Design review of a nanobody against a Microcystis transposase zinc-finger protein

The target is a Microcystis protein containing an IS204/IS1001/IS1096/IS1165 transposase zinc-finger domain. The sequence used may be just one domain of it: MWINFDQLLDLPNVTVVNYQKIAQTIFLKLALLNETIECPNCHQTLDRINHTEYNLVRDLSILGNRVYLEVPRRQFHCQKCQKYISERLSFMRLRQHHTIRLYIERGGRPSQPWSEKTAS

The binder is a 120-residue nanobody, which starts as: QVQLQESGGGLVQPGGSLRLSCTASESNIRIFRMGWYRQISGKERELVARIDIRDDRLDYSDSVKGRFTITRDNTKNTVYLQMNSLKRGDTAVYYCNARVVYRDEVRNIWGQGTQVTVSS

Residues are numbered sequentially along each chain, not by an antibody scheme. The site on the target includes helical D6 and Q7, a loop from D10 to N13, a strand from V14 to N18, and a second strand whose K29, A31 and L32 lead into a loop at L33, N34 and E35.

In the starting binder, CDR1 residues R30 and F32 cover target D6, T15, V16 and L33, while R54 in CDR2 meets target D6, Q7 and V14. From CDR3, R99, V101, D104 and V106 reach target V17, N18, L33 and E35. Every mutation below is in the binder. All structures and binding effects are computed, and would need confirming by experiment.

The first candidate, D104I, ranks worse than the starting design. The aspartate in CDR3 hydrogen-bonds to target N18, which an isoleucine side chain cannot do. That loss is a plausible cause, but the variant's placement is too uncertain to tell.

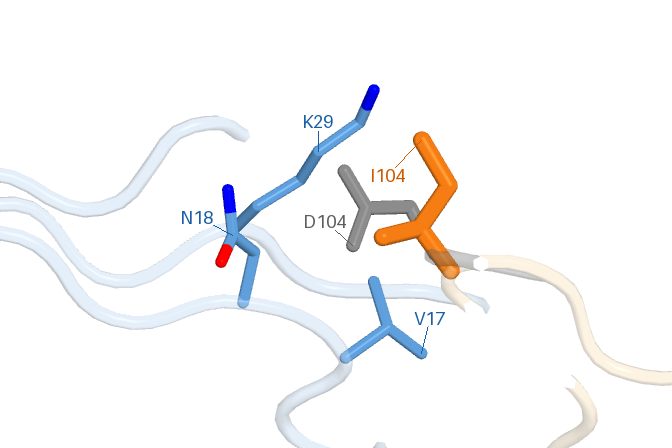
D104I beside target V17, N18 and K29, with the old side chain in gray, the new one in orange and target residues in blue. In every panel, a dashed line is a polar contact in that particular model; a bond that most other predictions lack is treated as absent in the text.

Together, D55N and N108H are predicted to improve binding, giving a new best design so far. In CDR3, H108 hydrogen-bonds to target E35, which the asparagine only grazed, although binder R99 loses its bond to the target L33 backbone. Position 55 in CDR2 stays at the fringe of target Q7 but sheds a negative charge near an acidic patch. Either mutation could be responsible, and both are carried forward.

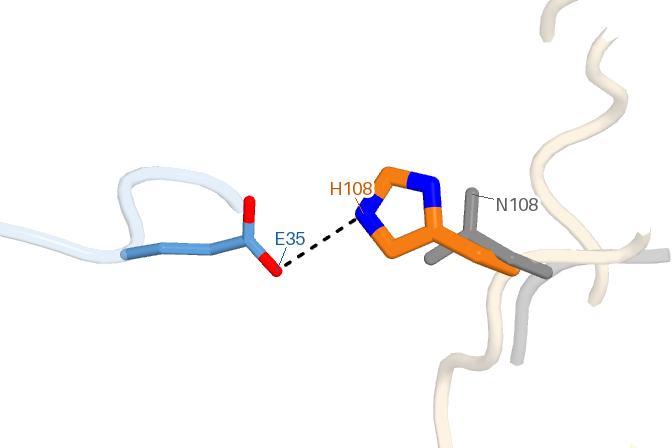
N108H beside target E35.

A candidate combining D52W, R99L, V100L and D104S is disfavored by the calculation. W52 reaches target L33, while L99 makes only marginal contact and L100 none that persists. S104 trades the contacts with target N18 for a hydrogen bond to the V17 backbone. Binder R33 gains a salt bridge to target E35, and binder R54 loses its bond to target Q7. No single cause stands out.

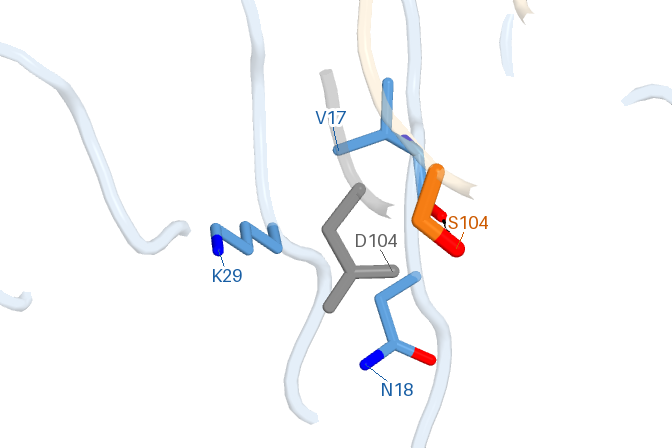
D104S with target V17, N18 and K29.

With F32A, D52Q, R57L and D104E, predicted affinity rises, and all four join the best design so far. In CDR2, two previously idle positions engage: Q52 hydrogen-bonds to the target backbone at L11 and N13 and lies against P12 and L33, while L57 covers target D10 to P12. E104 keeps the bond to target N18 and, being longer than aspartate, reaches target K29 for a salt bridge. A32 still touches target T15 and L33.

Binder R33 also settles against target L33 and N34, while binder R54 gives up its polar contacts with target D6, Q7 and V14. The gains appear to outweigh that loss, though the credit cannot be divided among the mutations.

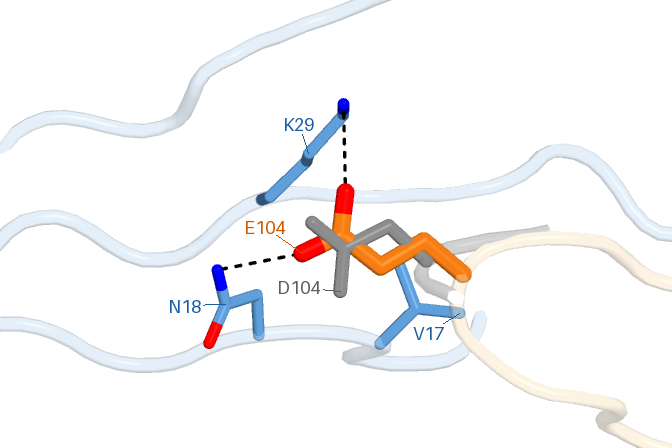
D104E with target V17, N18 and K29.

R99A, on its own, is predicted to stabilize the complex and becomes part of the best design so far. The arginine had a salt bridge to target E35 and a hydrogen bond to the target L33 backbone, whereas alanine scarcely reaches L33. Binder H108 now leaves E35 and takes over the backbone bond. Removing a long side chain may relieve crowding enough to repay a lost salt bridge.

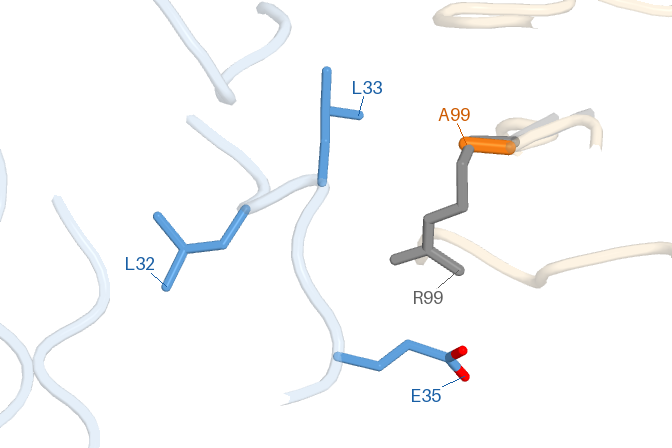
R99A near target L32, L33 and E35.

The pair N55D and E104S ranks worse. D55 moves against target D6 and Q7, bringing its negative charge close to target D10. S104 retains contact with target V17 but loses the N18 hydrogen bond and K29 salt bridge. Both repulsion and lost reach are reasonable explanations.

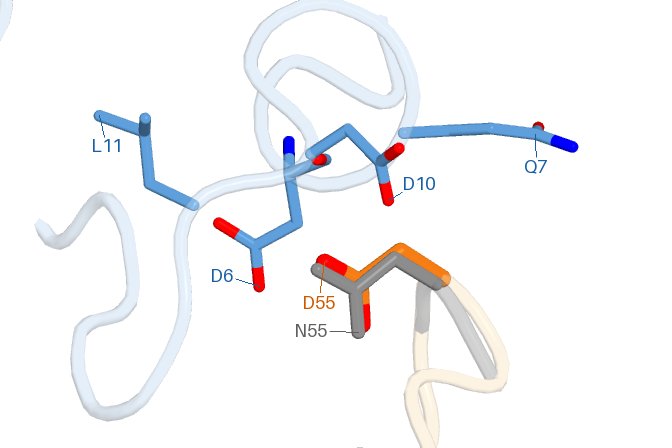
N55D among target D6, Q7, D10 and L11.

Predicted affinity falls sharply with R30V, Q52S, V106A and H108Y. The nanobody is modelled in a different pose, with V30 at target I22 and A23, S52 at target Q20, A106 at target F27 and Y68, and Y108 at target Y54 to L56 and E70. Binder R30, Q52 and H108 all bonded to the target backbone, so replacing them together probably removes much of what specifies the original site.

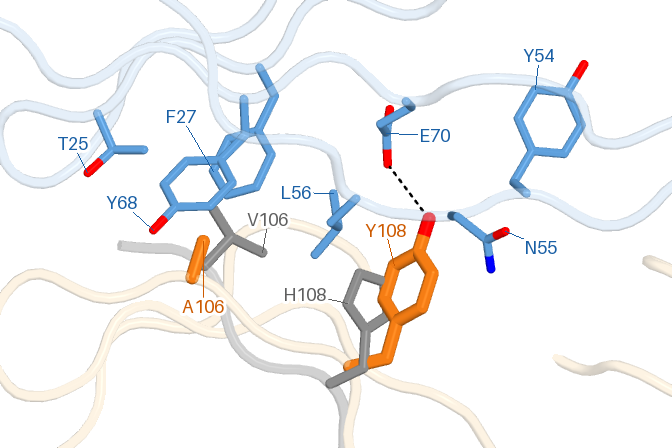
H108Y and V106A near target F27, Y54, N55, L56, Y68 and E70, with the old binder laid onto the new pose.

The calculation strongly disfavors the combination A32Y, R50S, N55I and E104Y. Y32 touches the same target residues as alanine, but nearby binder R30 loses its bonds to target D6, T15 and V16, perhaps displaced by the ring. Y104 lies against target V17 and N18 without the glutamate's hydrogen bond or salt bridge, and S50 is out of contact. New interactions, including I55 with target Q7 and D10, evidently do not compensate.

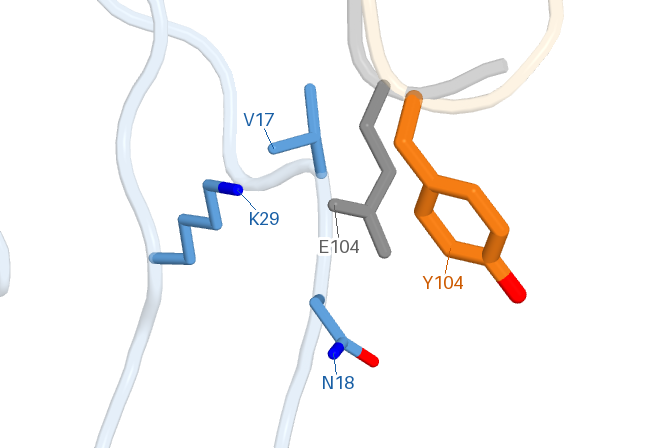
E104Y with target V17, N18 and K29.

R33S with V106E ranks far worse. No reliable pose emerges, so only the earlier contacts offer clues. In CDR1, R33 hydrogen-bonded to target N13, N34 and the L33 backbone, a span too long for serine. Binder V106 rested on target L33, a nonpolar neighbor likely to suit a carboxylate poorly.

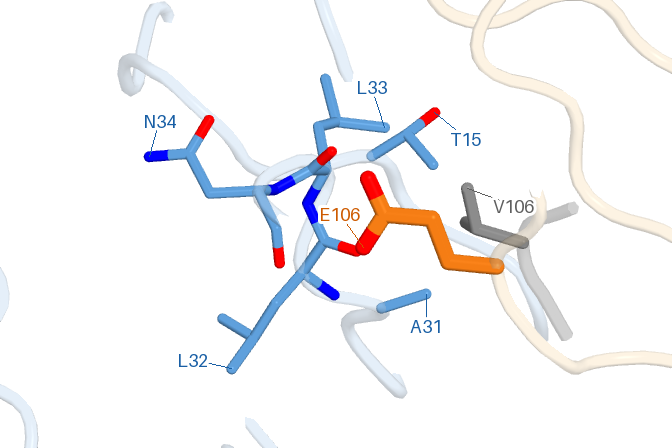
V106E laid onto the earlier design's pose, near target T15, A31, L32, L33 and N34.

R30I and R50G together are predicted to impair binding. Isoleucine gives up the arginine's salt bridge to target D6 and its hydrogen bonds to T15 and the V16 backbone, and finds no lasting contact of its own. Binder R50 only brushed target N13 and N34, so position 30 is the likelier cause, although glycine could also loosen CDR2.

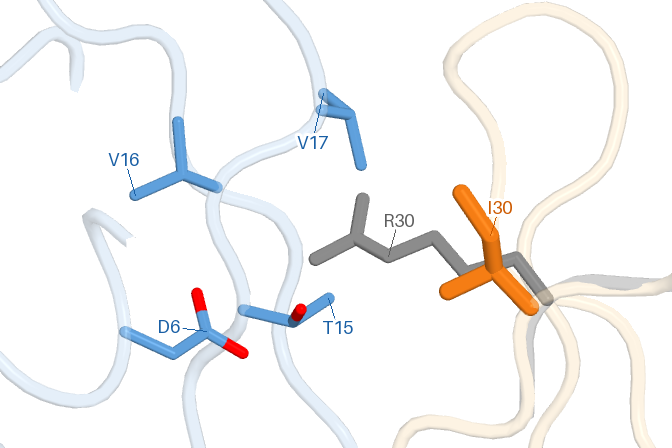
R30I near target D6, T15, V16 and V17.

The single mutation A99M is predicted to destabilize the complex greatly. Methionine adds contact with target L33, but binder H108 shifts from that residue's backbone to target E35, and binder R33 loses its bond to target N34. H108 behaved the same way beside R99, which suggests that a long side chain at 99 disturbs its neighbors, whether charged or not.

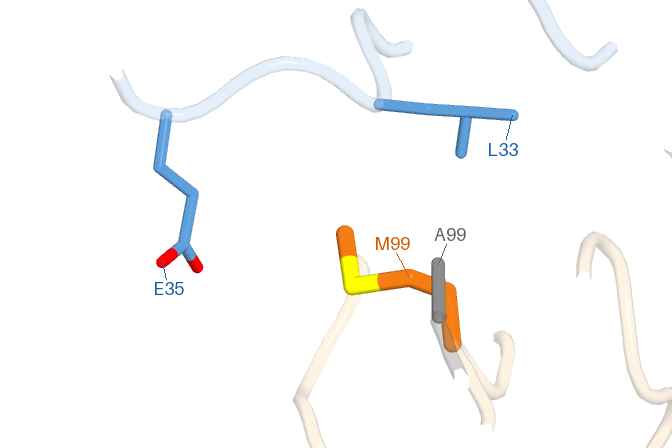
A99M beside target L33 and E35.

A candidate carrying R30I, A32N, R50H and V106F ranks far worse. It cannot be placed on the target with confidence. It removes the arginine that holds target D6, T15 and V16 and enlarges two side chains facing target L33, but which change matters is unresolved.

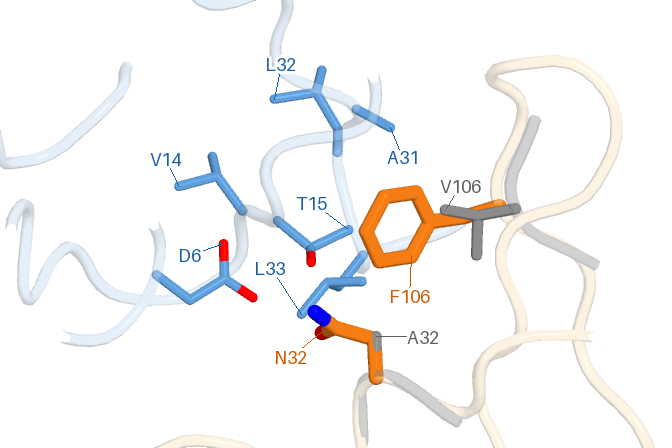
V106F and A32N laid onto the earlier design's pose, near target D6, V14, T15, A31, L32 and L33.

H108N, a return to the starting residue, leaves predicted affinity about unchanged, and the best design so far keeps histidine. Asparagine makes the same hydrogen bond to the target L33 backbone and also lies against E35. Either side chain seems able to do this job once position 99 is alanine.

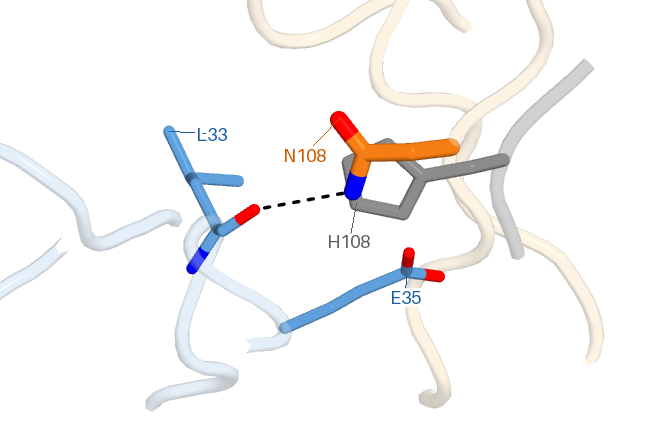
H108N beside target L33 and E35.

Pairing A32H with Q52G makes predicted affinity fall steeply. H32 adds a hydrogen bond to target D6, but glycine forfeits all of the glutamine's bonds to the target backbone at L11, N13 and V14. Binder R33 also loses target N34, and binder R54 loses contacts at target N4 and D6. The missing glutamine is a likely cause, though bulk at 32 may contribute.

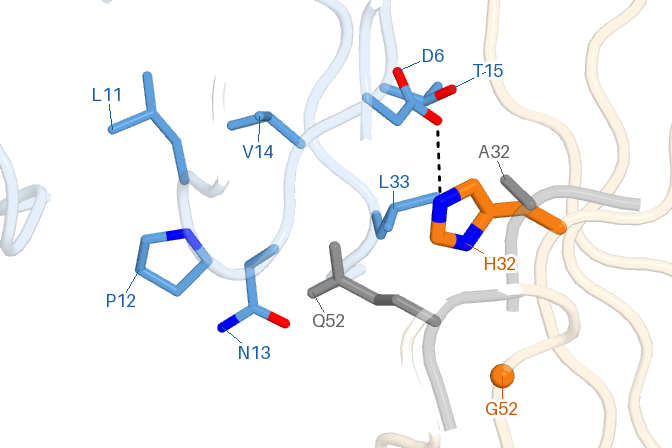
A32H and Q52G with target D6, L11 through T15, and L33.

V106Y alone is strongly disfavored. Valine touches just target L33, whereas tyrosine spreads across A31, L32 and L33 and hydrogen-bonds to the L32 backbone. These added contacts do not explain the result. The ring may be too large to sit there without strain.

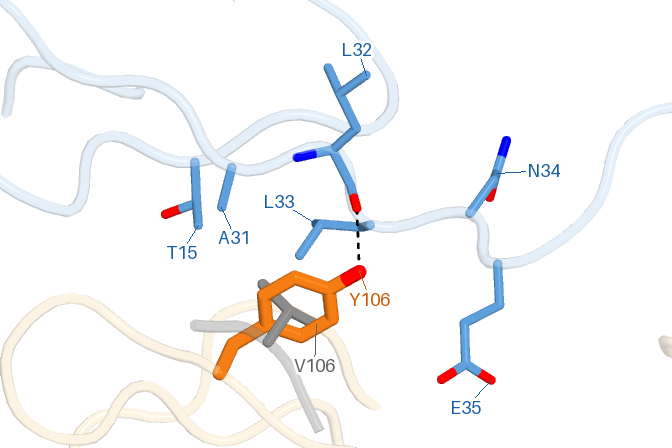
V106Y with target T15 and A31 through E35.

N55G plus H108T is predicted to impair binding severely. T108 hydrogen-bonds to target E35 instead of the L33 backbone that histidine and asparagine both reach. G55 loses its light contact with the target, neighboring binder R54 moves from target N4 to D10, and binder R33 lets go of target N34. The lost backbone bond or a more flexible CDR2 could be responsible.

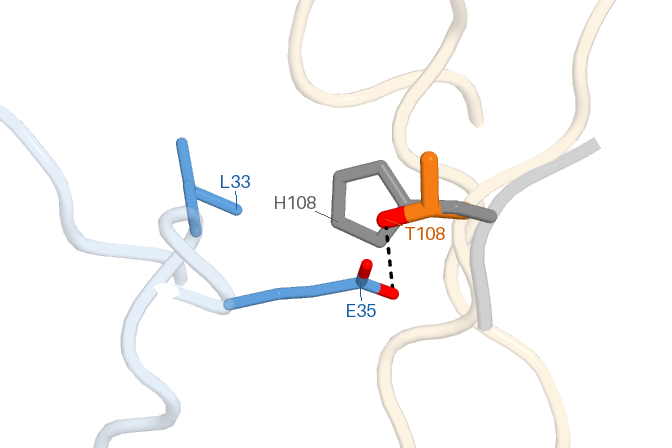
H108T beside target L33 and E35.

The candidate with N55H and L57A ranks worse. H55 gains a hydrogen bond to target D10, but A57 no longer reaches target P12. Binder Q52 also loses its hold on target P12 and the L11 backbone, so a longer side chain at 57 may help seat the glutamine.

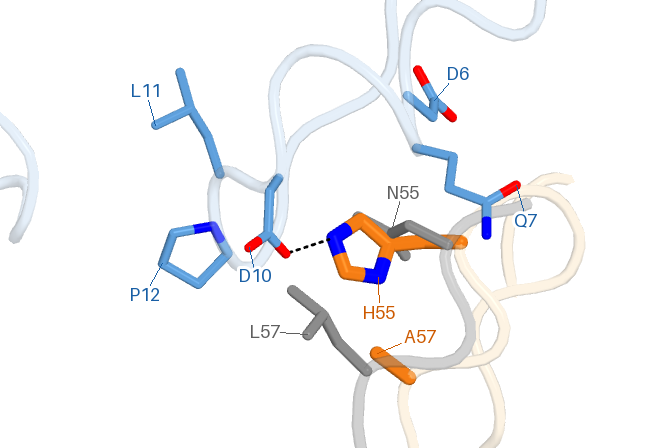
N55H and L57A with target D6, Q7, D10, L11 and P12.

R30K, R33K, L57F and V106I together are predicted to destabilize the complex markedly. K30 reproduces the arginine's contacts, and F57 and I106 touch more of the target than before. K33, however, exchanges hydrogen bonds to target N13 and N34 for a salt bridge to E35. Binder Q52 and H108 lose their bonds to the target backbone at L11 and L33, respectively. Even conservative substitutions appear able to upset this network when combined.

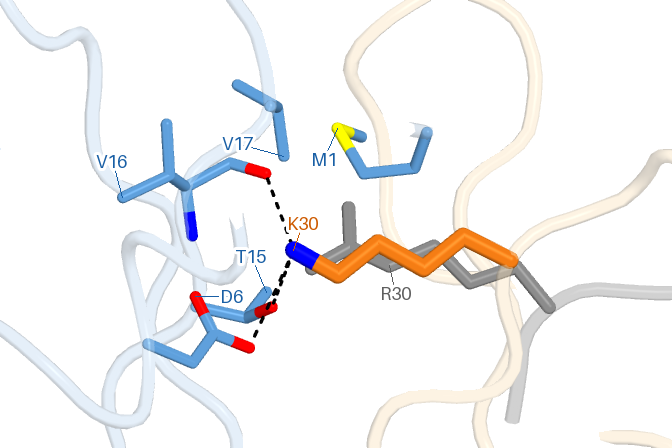
R30K near target D6, T15, V16 and V17.

L57R with H108N ranks about level with the best design so far, which stays as it is. R57 preserves contact with target P12 and adds a salt bridge and a hydrogen bond to D10, while N108 keeps the bond to the target L33 backbone. Since H108N alone is neutral, arginine appears to serve about as well as leucine at 57.

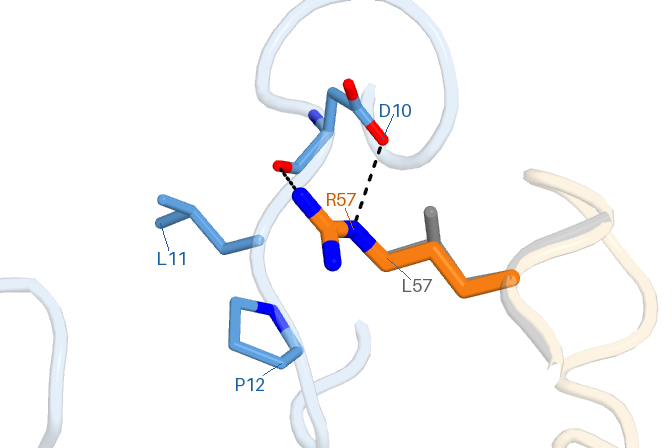
L57R with target D10, L11 and P12.

The best design overall is the one completed by R99A, which also carries F32A, D52Q, D55N, R57L, D104E and N108H. It ranks far better than the start, and its interface is predicted with confidence. Its sequence is: QVQLQESGGGLVQPGGSLRLSCTASESNIRIARMGWYRQISGKERELVARIQIRNDLLDYSDSVKGRFTITRDNTKNTVYLQMNSLKRGDTAVYYCNAAVVYREEVRHIWGQGTQVTVSS

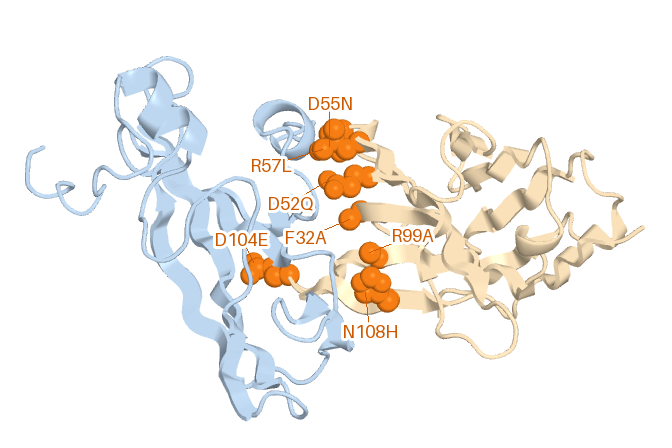
The whole final complex, with the target in pale blue, the binder in pale orange and side chains that differ from the start as orange spheres.

The predictions favor a binder that hydrogen-bonds to this target's exposed backbone and surrounds target L33 without crowding it. Long polar side chains carry much of the interface: R30 at target D6, T15 and V16, R33 at target N13, L33 and N34, Q52 along target L11 to V14, and E104 at target N18 and K29. Support for these comes mostly from combined mutations. Binder V101 adds nonpolar contact with target V17. Position 108 accepts histidine or asparagine bonded to the target L33 backbone, and position 57 accepts leucine or arginine reaching target P12.

Around target L33, the calculations prefer compact side chains: alanine at binder 99 and valine at 106, each backed by single mutations, and, less certainly, alanine at 32. They argue against bulk at those positions, against shortening the polar anchors, and probably against a negative charge at binder 55, near target D10. Extra contacts, including a salt bridge to target E35, are not by themselves a sign of better predicted binding.